# A nanobody against bacterial cyclopentanol dehydrogenase

The nanobody covers a largely nonpolar surface of bacterial cyclopentanol dehydrogenase, made of a helix, nearby strands and flanking loops. The structures and affinity changes described here are computed, not measured.

Target sequence: MLGGAIVNISSIAGLVGHKLSNETYAASKGAVTLLTKSVAVRYAQDQVRCNSIHPCTVDTPMMRELFQDPERQRERLGEVPLGRVATARDVANAALFLASDEASFITGVGLPVDGADGVLK

Starting binder: EVQLVESGGGLVQAGGSLRLSCAASGSDAPILVMGWYRQAPGKQRVVVASILDTGRAAYSNSVKGRFTISRDNAKNTVYLQMNSLKPEDTAVYYCWLLDEDLGFYWGQGTQVTVSS

This is the structural model for those sequences.
């Protein structure tokens, strides 16, 4: 019995992000959600878990350039009830949890790491 | 360009040990997570172990208690000490990293073969 964990992050493919428009980003988030559930069901017999992480705005070089404009900063911060954007460390901590044995019965979920941003919709 | 170079793979008898190393170079952002995943023939790539820059580590159930991940932040190098190896551990082992800008990179892999 092999076992294992797969953790998908829609924004972690940095090579995709440097070339793509907003429509492509939205489509790839949706594809990751469905793929995650399909893989989780298909490979459960092998004891392979598959989950995805769905962050809100993450503090990256691209976003730091955008945030030099105070209006854009206020706009993005206003979207997140916890009052800040996510960091790479927020994403990394979630990924480590989902990959660990502490998540042994968690598979097929899309985990928001979004400070409750998605709840307001 | 970020590069990851793995070493330490090879052929070992069941019950034996190997130590993998992976050195990262060329990263402009601080490296947040380093880790290993493996892929056996015909199987999905799965996470084996990962470690934060703080030293916090996570392991899959299949290797917990037998494998130990560690890192040297000054050298941007991650290690995987593999003890009590089983034929089921036979796979290509890939080093990977995640930096503070969410850059994700992986190496070419190193073969580990465990004979019965």
């Amino acid at each position: 019995m092999l076992g294992g964990a797969i953790v998908n992050i829609s924004s972690i493919a940095g090579l995709v992000g440097h070339k793509l428009s907003n429509e492509t980003y939205a489509a790839s988030k949706g594809a990751v959600t469905l793929l995650t559930k399909s893989v989780a069901v298909r490979y459960a017999q092998d004891q392979v878990r598959c989950n995805s992480i769905h962050p809100c705005t993450v503090d990256t070089p691209m976003m730091r350039e955008l945030f030099q404009d105070p209006e854009r900063q206020r706009e993005r911060l206003g979207e997140v009830p916890l009052g800040r954007v996510a960091t790479a460390r927020d994403v990394a901590n979630a990924a480590l949890f989902l990959a660990s044995d502490e998540a042994s019965f968690i598979t097929g979920v899309g985990l928001p790491v979004d400070g409750a941003d998605g709840v307001l919709k | 360009e970020v590069q990851l170079v793995e070493s330490g793979g090879g052929l070992v008898q069941a019950g034996g040990s190997l130590r993998l190393s992976c050195a990262a170079s060329g990263s402009d952002a601080p490296i947040l997570v380093m880790g290993w995943y493996r892929q056996a023939p015909g199987k999905q790539r799965v996470v084996v172990a990962s470690i934060l820059d703080t030293g916090r580590a996570a392991y899959s159930n299949s290797v917990k208690g037998r494998f130990t991940i560690s890192r040297d932040n000054a050298k941007n190098t991650v290690y995987l000490q593999m003890n009590s190896l089983k034929p089921e551990d036979t796979a290509v082992y890939y080093c990977w990293l995640l930096d503070e800008d969410l850059g994700f990179y992986w190496g070419q892999g190193t073969q580990v073969t465990v004979s019965s």

Numbering is sequential along each chain and follows no antibody scheme. At the start, the binder's CDRs lie along the target helix spanning A88 to A99, and its framework meets the strand around target A5. Each step edits the binder and is compared with the best design so far.

## 1. L102R/F104M

These CDR3 edits are expected to reduce affinity sharply. Binder L102 rests against target V58, A88 and V91, while F104 has no steady contact. The variant has no reliable pose. Burying arginine's charge in a nonpolar patch is a plausible cause, though the edits are not separated.

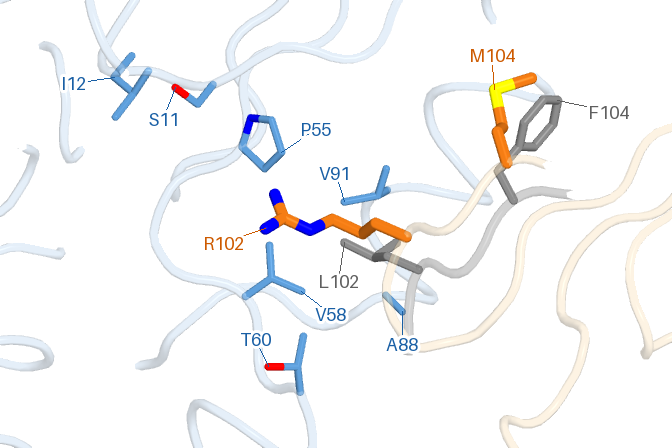
L102R/F104M near target V58, A88 and V91, with old side chains gray, new ones orange and target residues blue. Throughout, dashed lines are the polar contacts of just the one model drawn; the text counts only contacts that most of the models share.

## 2. L52I/L102K

A large loss of affinity is predicted for this pair. Binder L52, in CDR2, touches target L96, and isoleucine changes its shape but not its chemistry. Lysine again brings charge to position 102, which may explain why the binder cannot be placed confidently.

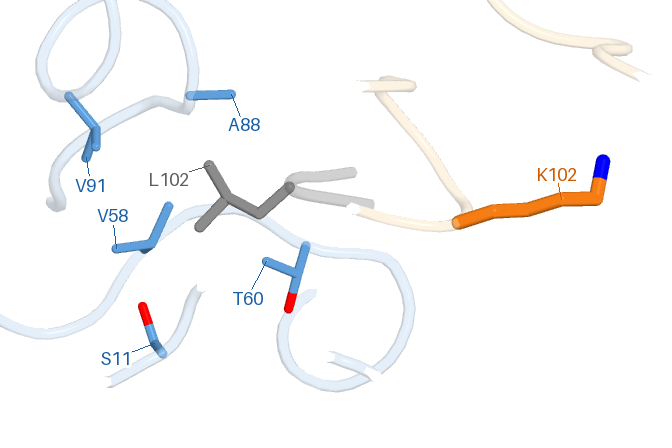
L102K laid onto the earlier design's pose, near target V58, A88 and V91.

## 3. E100R

Reversing this CDR3 charge is expected to reduce affinity. Binder E100 only grazes target D59, A88 and R89, and arginine keeps just a faint contact with A88. An acid probably suits the neighborhood of target R89 better than another positive charge does.

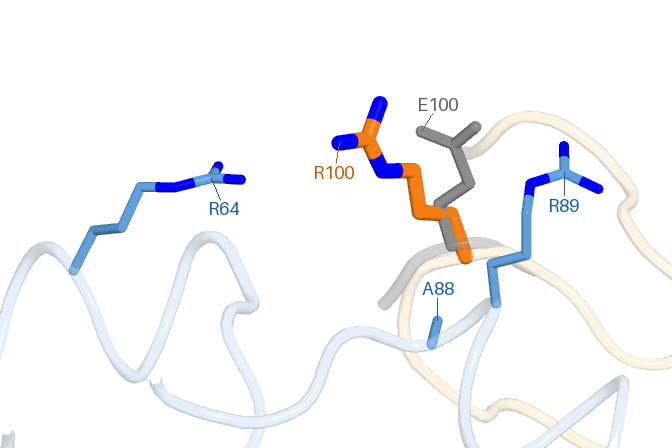
E100R beside target R64, A88 and R89.

## 4. L98F

Predicted affinity stays about the same with L98F. In CDR3, leucine meets target A92, and phenylalanine also reaches A88 and V91. However, binder L102 loses target V91, and binder Y59 loses its backbone hydrogen bond to target D101, so gains and losses may cancel. The edit is not kept.

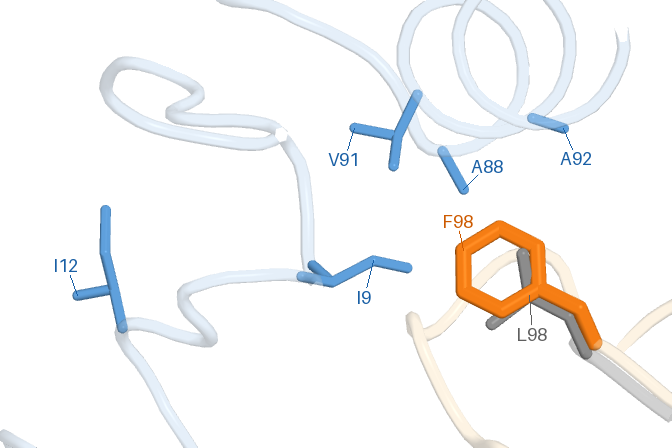
L98F with target A88, V91 and A92.

## 5. L98Y/D99Y

The two tyrosines are expected to reduce affinity greatly. Binder L98 sits on target A92 and D99 brushes A88, but the variant has no dependable pose. Since a ring is tolerated at 98, the trouble may be the added hydroxyl there or the replacement of the acid at 99.

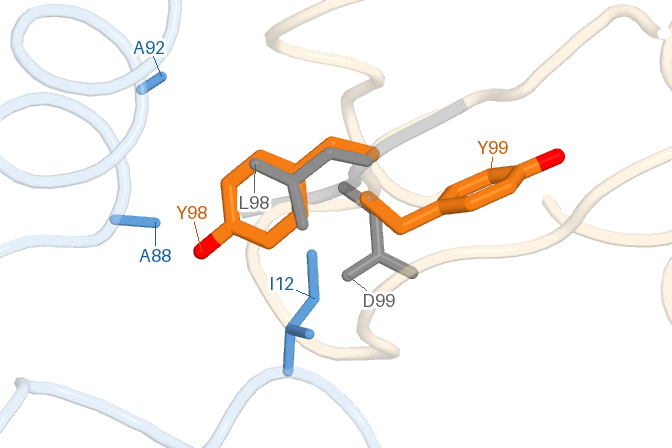
L98Y/D99Y laid onto the earlier design's pose, near target I12, A88 and A92.

## 6. L102F/F104M

This pair is expected to enhance affinity, and both edits are carried forward. Binder F102 keeps leucine's contacts with target V58, A88 and V91 and adds S11 and T60, suggesting that the ring fills the patch more fully. Binder M104 lightly touches target I9, and S50 now meets target L96. F104M also appears in step 1, which points to arginine as the problem there.

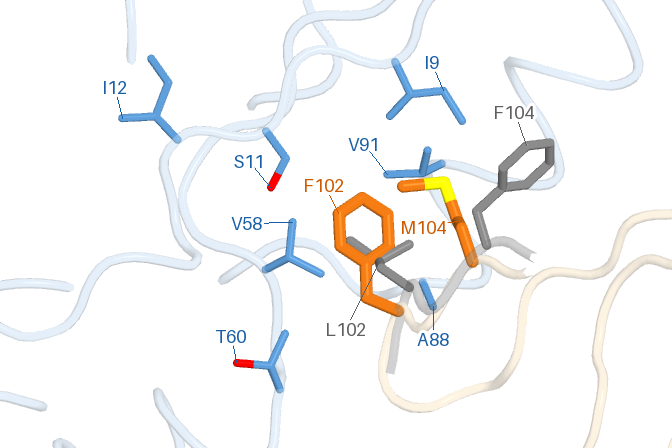
L102F/F104M among target I9, S11, V58, T60, A88 and V91.

## 7. D28S/F102L

Here affinity is expected to fall. Neither residue at binder position 28, in CDR1, has a steady contact. Leucine at 102 holds target V58 and A88 but gives up S11, T60 and V91. That supports a role for the ring, although D28S could contribute to the loss.

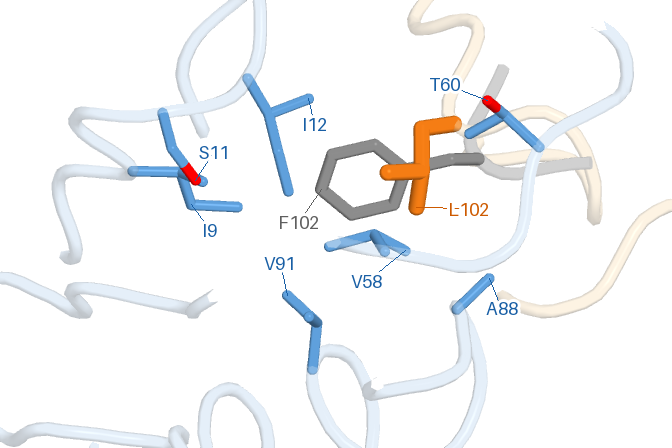
F102L with target S11, V58, T60, A88 and V91.

## 8. E100F

A steep drop in predicted affinity follows from E100F. Glutamate's light contacts with target D59, A88 and R89 give way to an uncertain pose. Those contacts hardly explain so large an effect, though the charge may matter, as step 3 suggests.

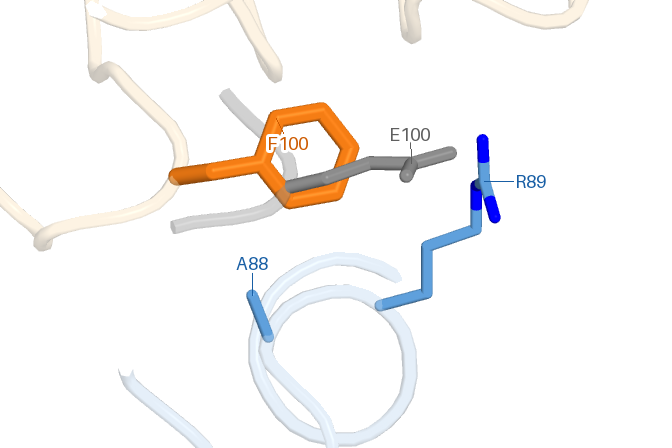
E100F near target A88 and R89.

## 9. E100W/F102I

Together these edits are expected to reduce affinity. The binder adopts a different pose, with W100 against target T60 and I102 making no steady contact. Losing the acid, the ring at 102, or both could be responsible.

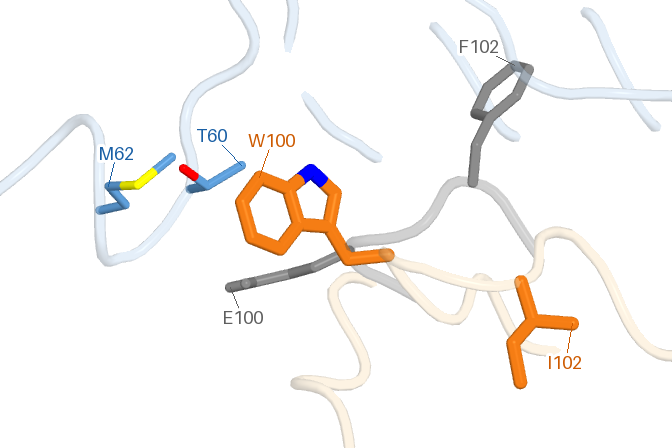
E100W/F102I near target T60 and M62, with the old binder laid onto the new pose.

## 10. V33L/A57T

The expected result is enhanced affinity, and both edits join the best design so far. In CDR1, binder V33 touches target A92 and L96, whereas leucine touches only A92. In CDR2, T57 skims target L96, where alanine had no steady contact.

Elsewhere, binder R56 gains target L96 and M104 settles against target I9, while binder S50 and K64 lose packing with target L96 and D101, respectively. The contacts do not clearly explain the gain or assign it to either edit.

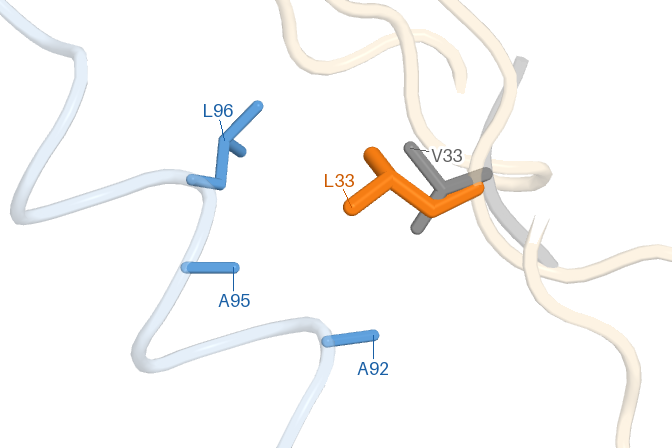
V33L beside target A92, A95 and L96.

## 11. L32A

Shortening this CDR1 side chain is expected to reduce affinity. Leucine covers target A88 and R89, but alanine reaches only A88. Binder D101 also loses target P61 and its salt bridge to target R64, and F102 loses target V58. Despite new contacts elsewhere, this suggests that bulk at 32 helps seat CDR3.

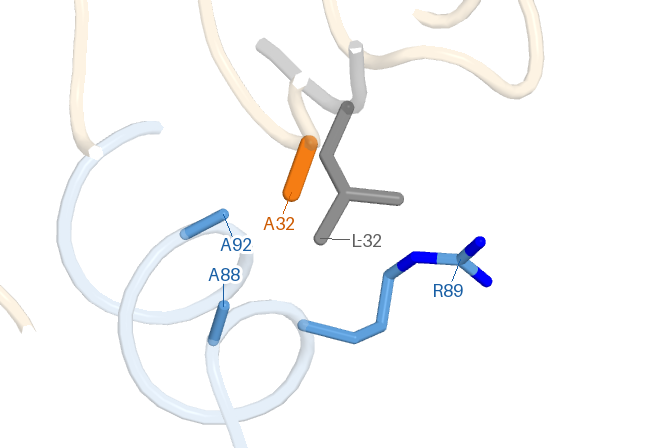
L32A with target A88, R89 and A92.

## 12. F102W

Tryptophan is expected to leave affinity essentially unchanged. It retains phenylalanine's contacts with target V58, T60, A88 and V91 and extends to I9 and P55. The patch appears to accept a larger ring without rewarding it, and F102 stays.

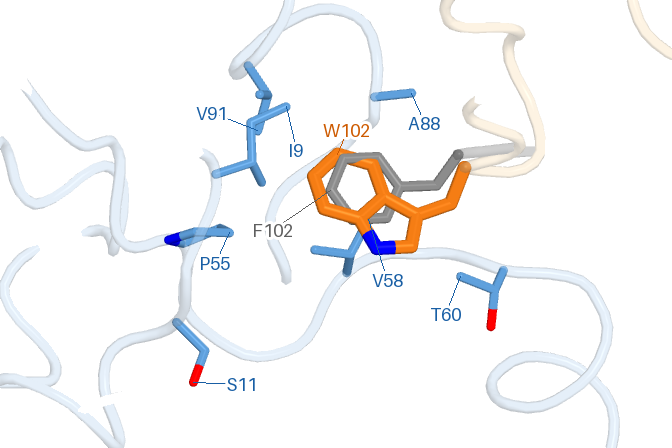
F102W among target I9, P55, V58, T60, A88 and V91.

## 13. L32F/L33M

Affinity is expected to be much lower with these CDR1 edits. The leucines lie against target A88, R89 and A92, and their replacements yield no trustworthy pose. A bulkier or longer side chain may crowd the helix, but either edit could be the cause.

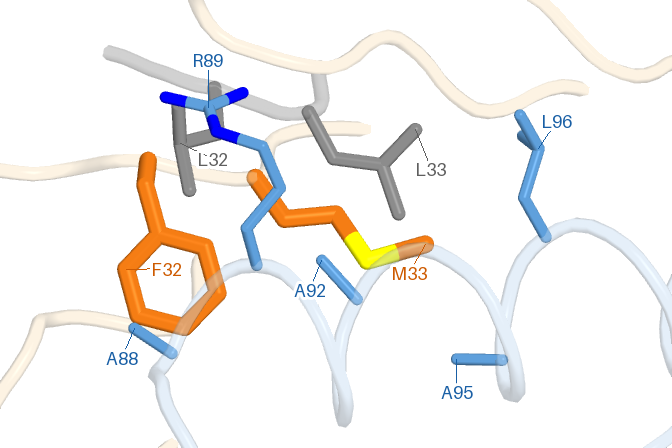
L32F/L33M along target A88, R89, A92, A95 and L96.

## 14. S50F

This CDR2 edit is expected to enhance affinity and is carried forward. Serine makes only glancing contact with target L96, while phenylalanine lies across A95, L96 and A99. Binder L98 also gains target V91. The small alanines probably leave room for the ring to bury nonpolar helix surface.

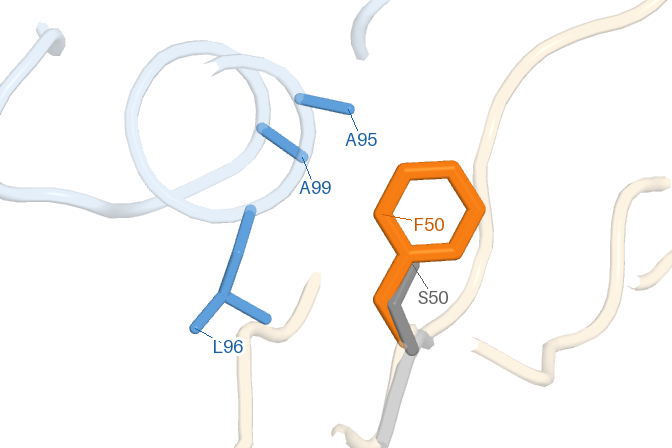
S50F against target A95, L96 and A99.

## 15. Y59T

Little change in affinity is predicted for Y59T, which is not kept. The CDR2 tyrosine only brushes target A99 and D101. Threonine still brushes the latter, and binder N61 gains a hydrogen bond to it. The ring appears dispensable.

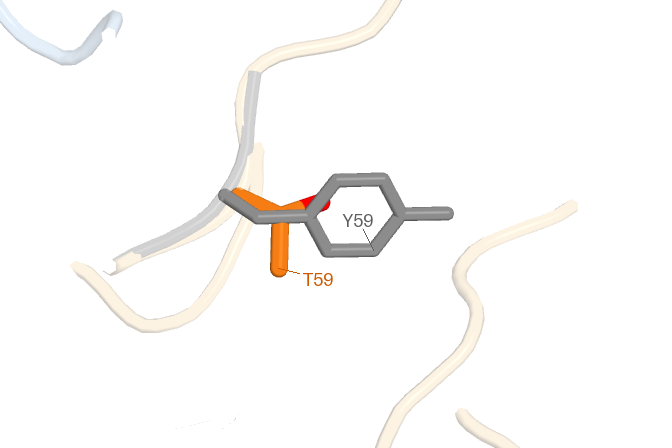
Y59T, with no target residue close enough to be drawn.

## 16. D101S

Replacing this CDR3 aspartate is expected to make little difference to affinity. Serine keeps the contact with target P61 but loses the salt bridge to target R64. Competition from water may limit what that bridge is worth. Binder D101 remains in place.

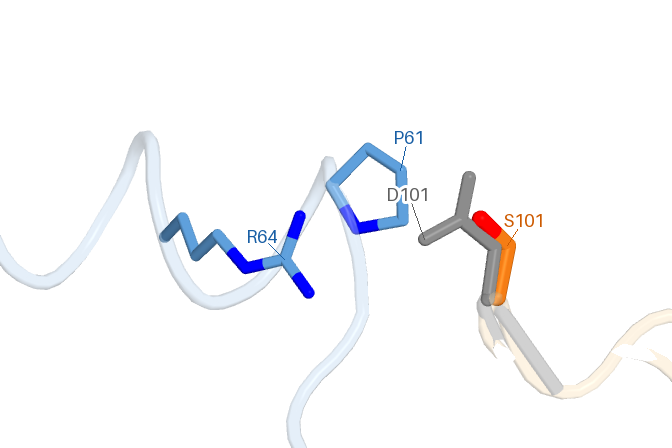
D101S beside target P61 and R64.

## 17. L33V/F50S

Restoring these starting residues is expected to reduce affinity severely. Binder V33 regains target L96 alongside A92, but S50 holds only L96, leaving A95 and A99. Binder R56, A58 and L98 also lose contacts with the helix. Removing the ring probably accounts for part of the drop.

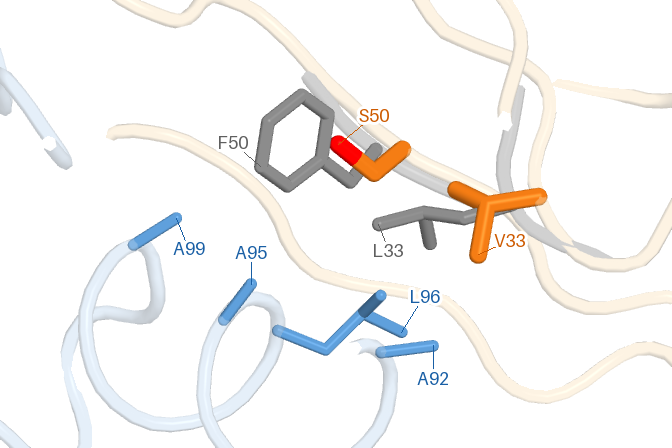
L33V/F50S with target A92, A95, L96 and A99.

## 18. L32V

Expected affinity holds about level with valine, and the edit is not kept. Binder V32 keeps target R89 and loses A88, which binder L98 picks up in place of V91. Unlike alanine, valine seems large enough to support this part of the interface.

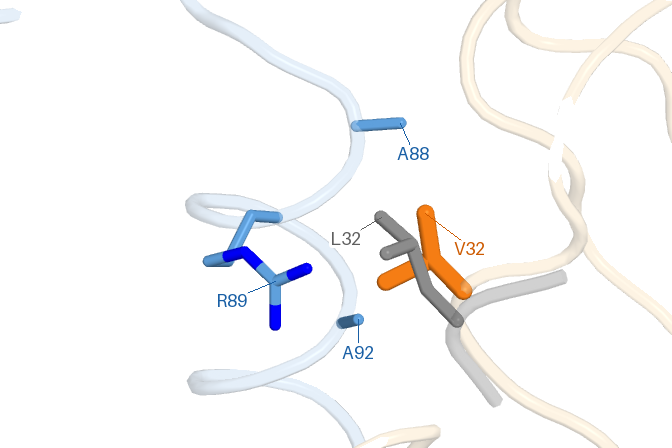
L32V near target A88, R89 and A92.

## 19. F50S/D101S

This combination is expected to reduce affinity. Binder S50 only skims target L96 and A99, and S101 keeps target P61 without the salt bridge to target R64. D101S alone is about neutral, so the lost ring is the likely cause. The milder drop than in step 17 hints that binder L33 helps too.

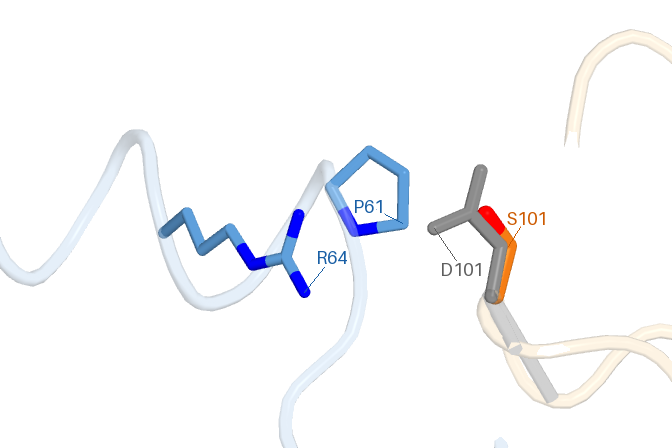
D101S with target P61 and R64.

## What this target wants from a binder

The best design overall comes from step 14 and carries V33L/S50F/A57T/L102F/F104M. Its predicted affinity is far higher than that of the start, and its modelled interface is confident.

Final binder: EVQLVESGGGLVQAGGSLRLSCAASGSDAPILLMGWYRQAPGKQRVVVAFILDTGRTAYSNSVKGRFTISRDNAKNTVYLQMNSLKPEDTAVYYCWLLDEDFGMYWGQGTQVTVSS

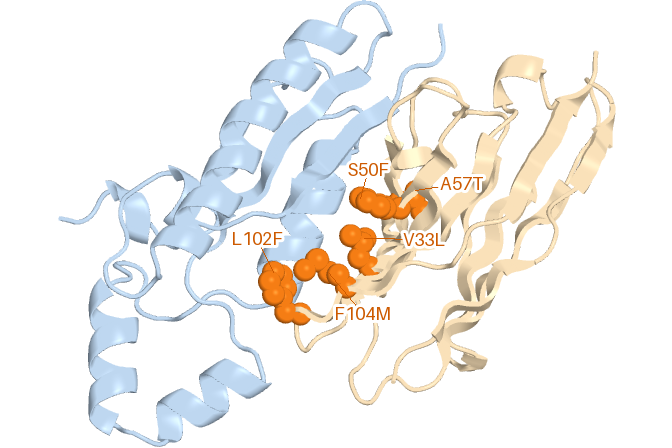
The final complex, target pale blue and binder pale orange, with side chains that differ from the start as orange spheres.

The predictions favor aromatic side chains at two binder positions: phenylalanine at 50, over target A95, L96 and A99, and phenylalanine or tryptophan at 102, against target V58, T60, A88 and V91. They also favor leucine or valine at 32, leucine or phenylalanine at 98, and glutamate at 100. Binder L33, T57 and M104 belong to favorable pairs, but none is tested alone.

The final model also retains binder Q44, V46 and V47 around the target's N-terminal strand, and a salt bridge from binder D53 to target R89. These positions are never edited, so their worth is unknown. Binder Y59 and D101 each tolerate a small polar replacement.

The predictions argue against positive charge at 102, arginine or an aromatic ring at 100, alanine at 32 and serine at 50, and against the pairs L32F/L33M and L98Y/D99Y. Extra contacts alone, as with L98F and F102W, do not ensure a predicted gain.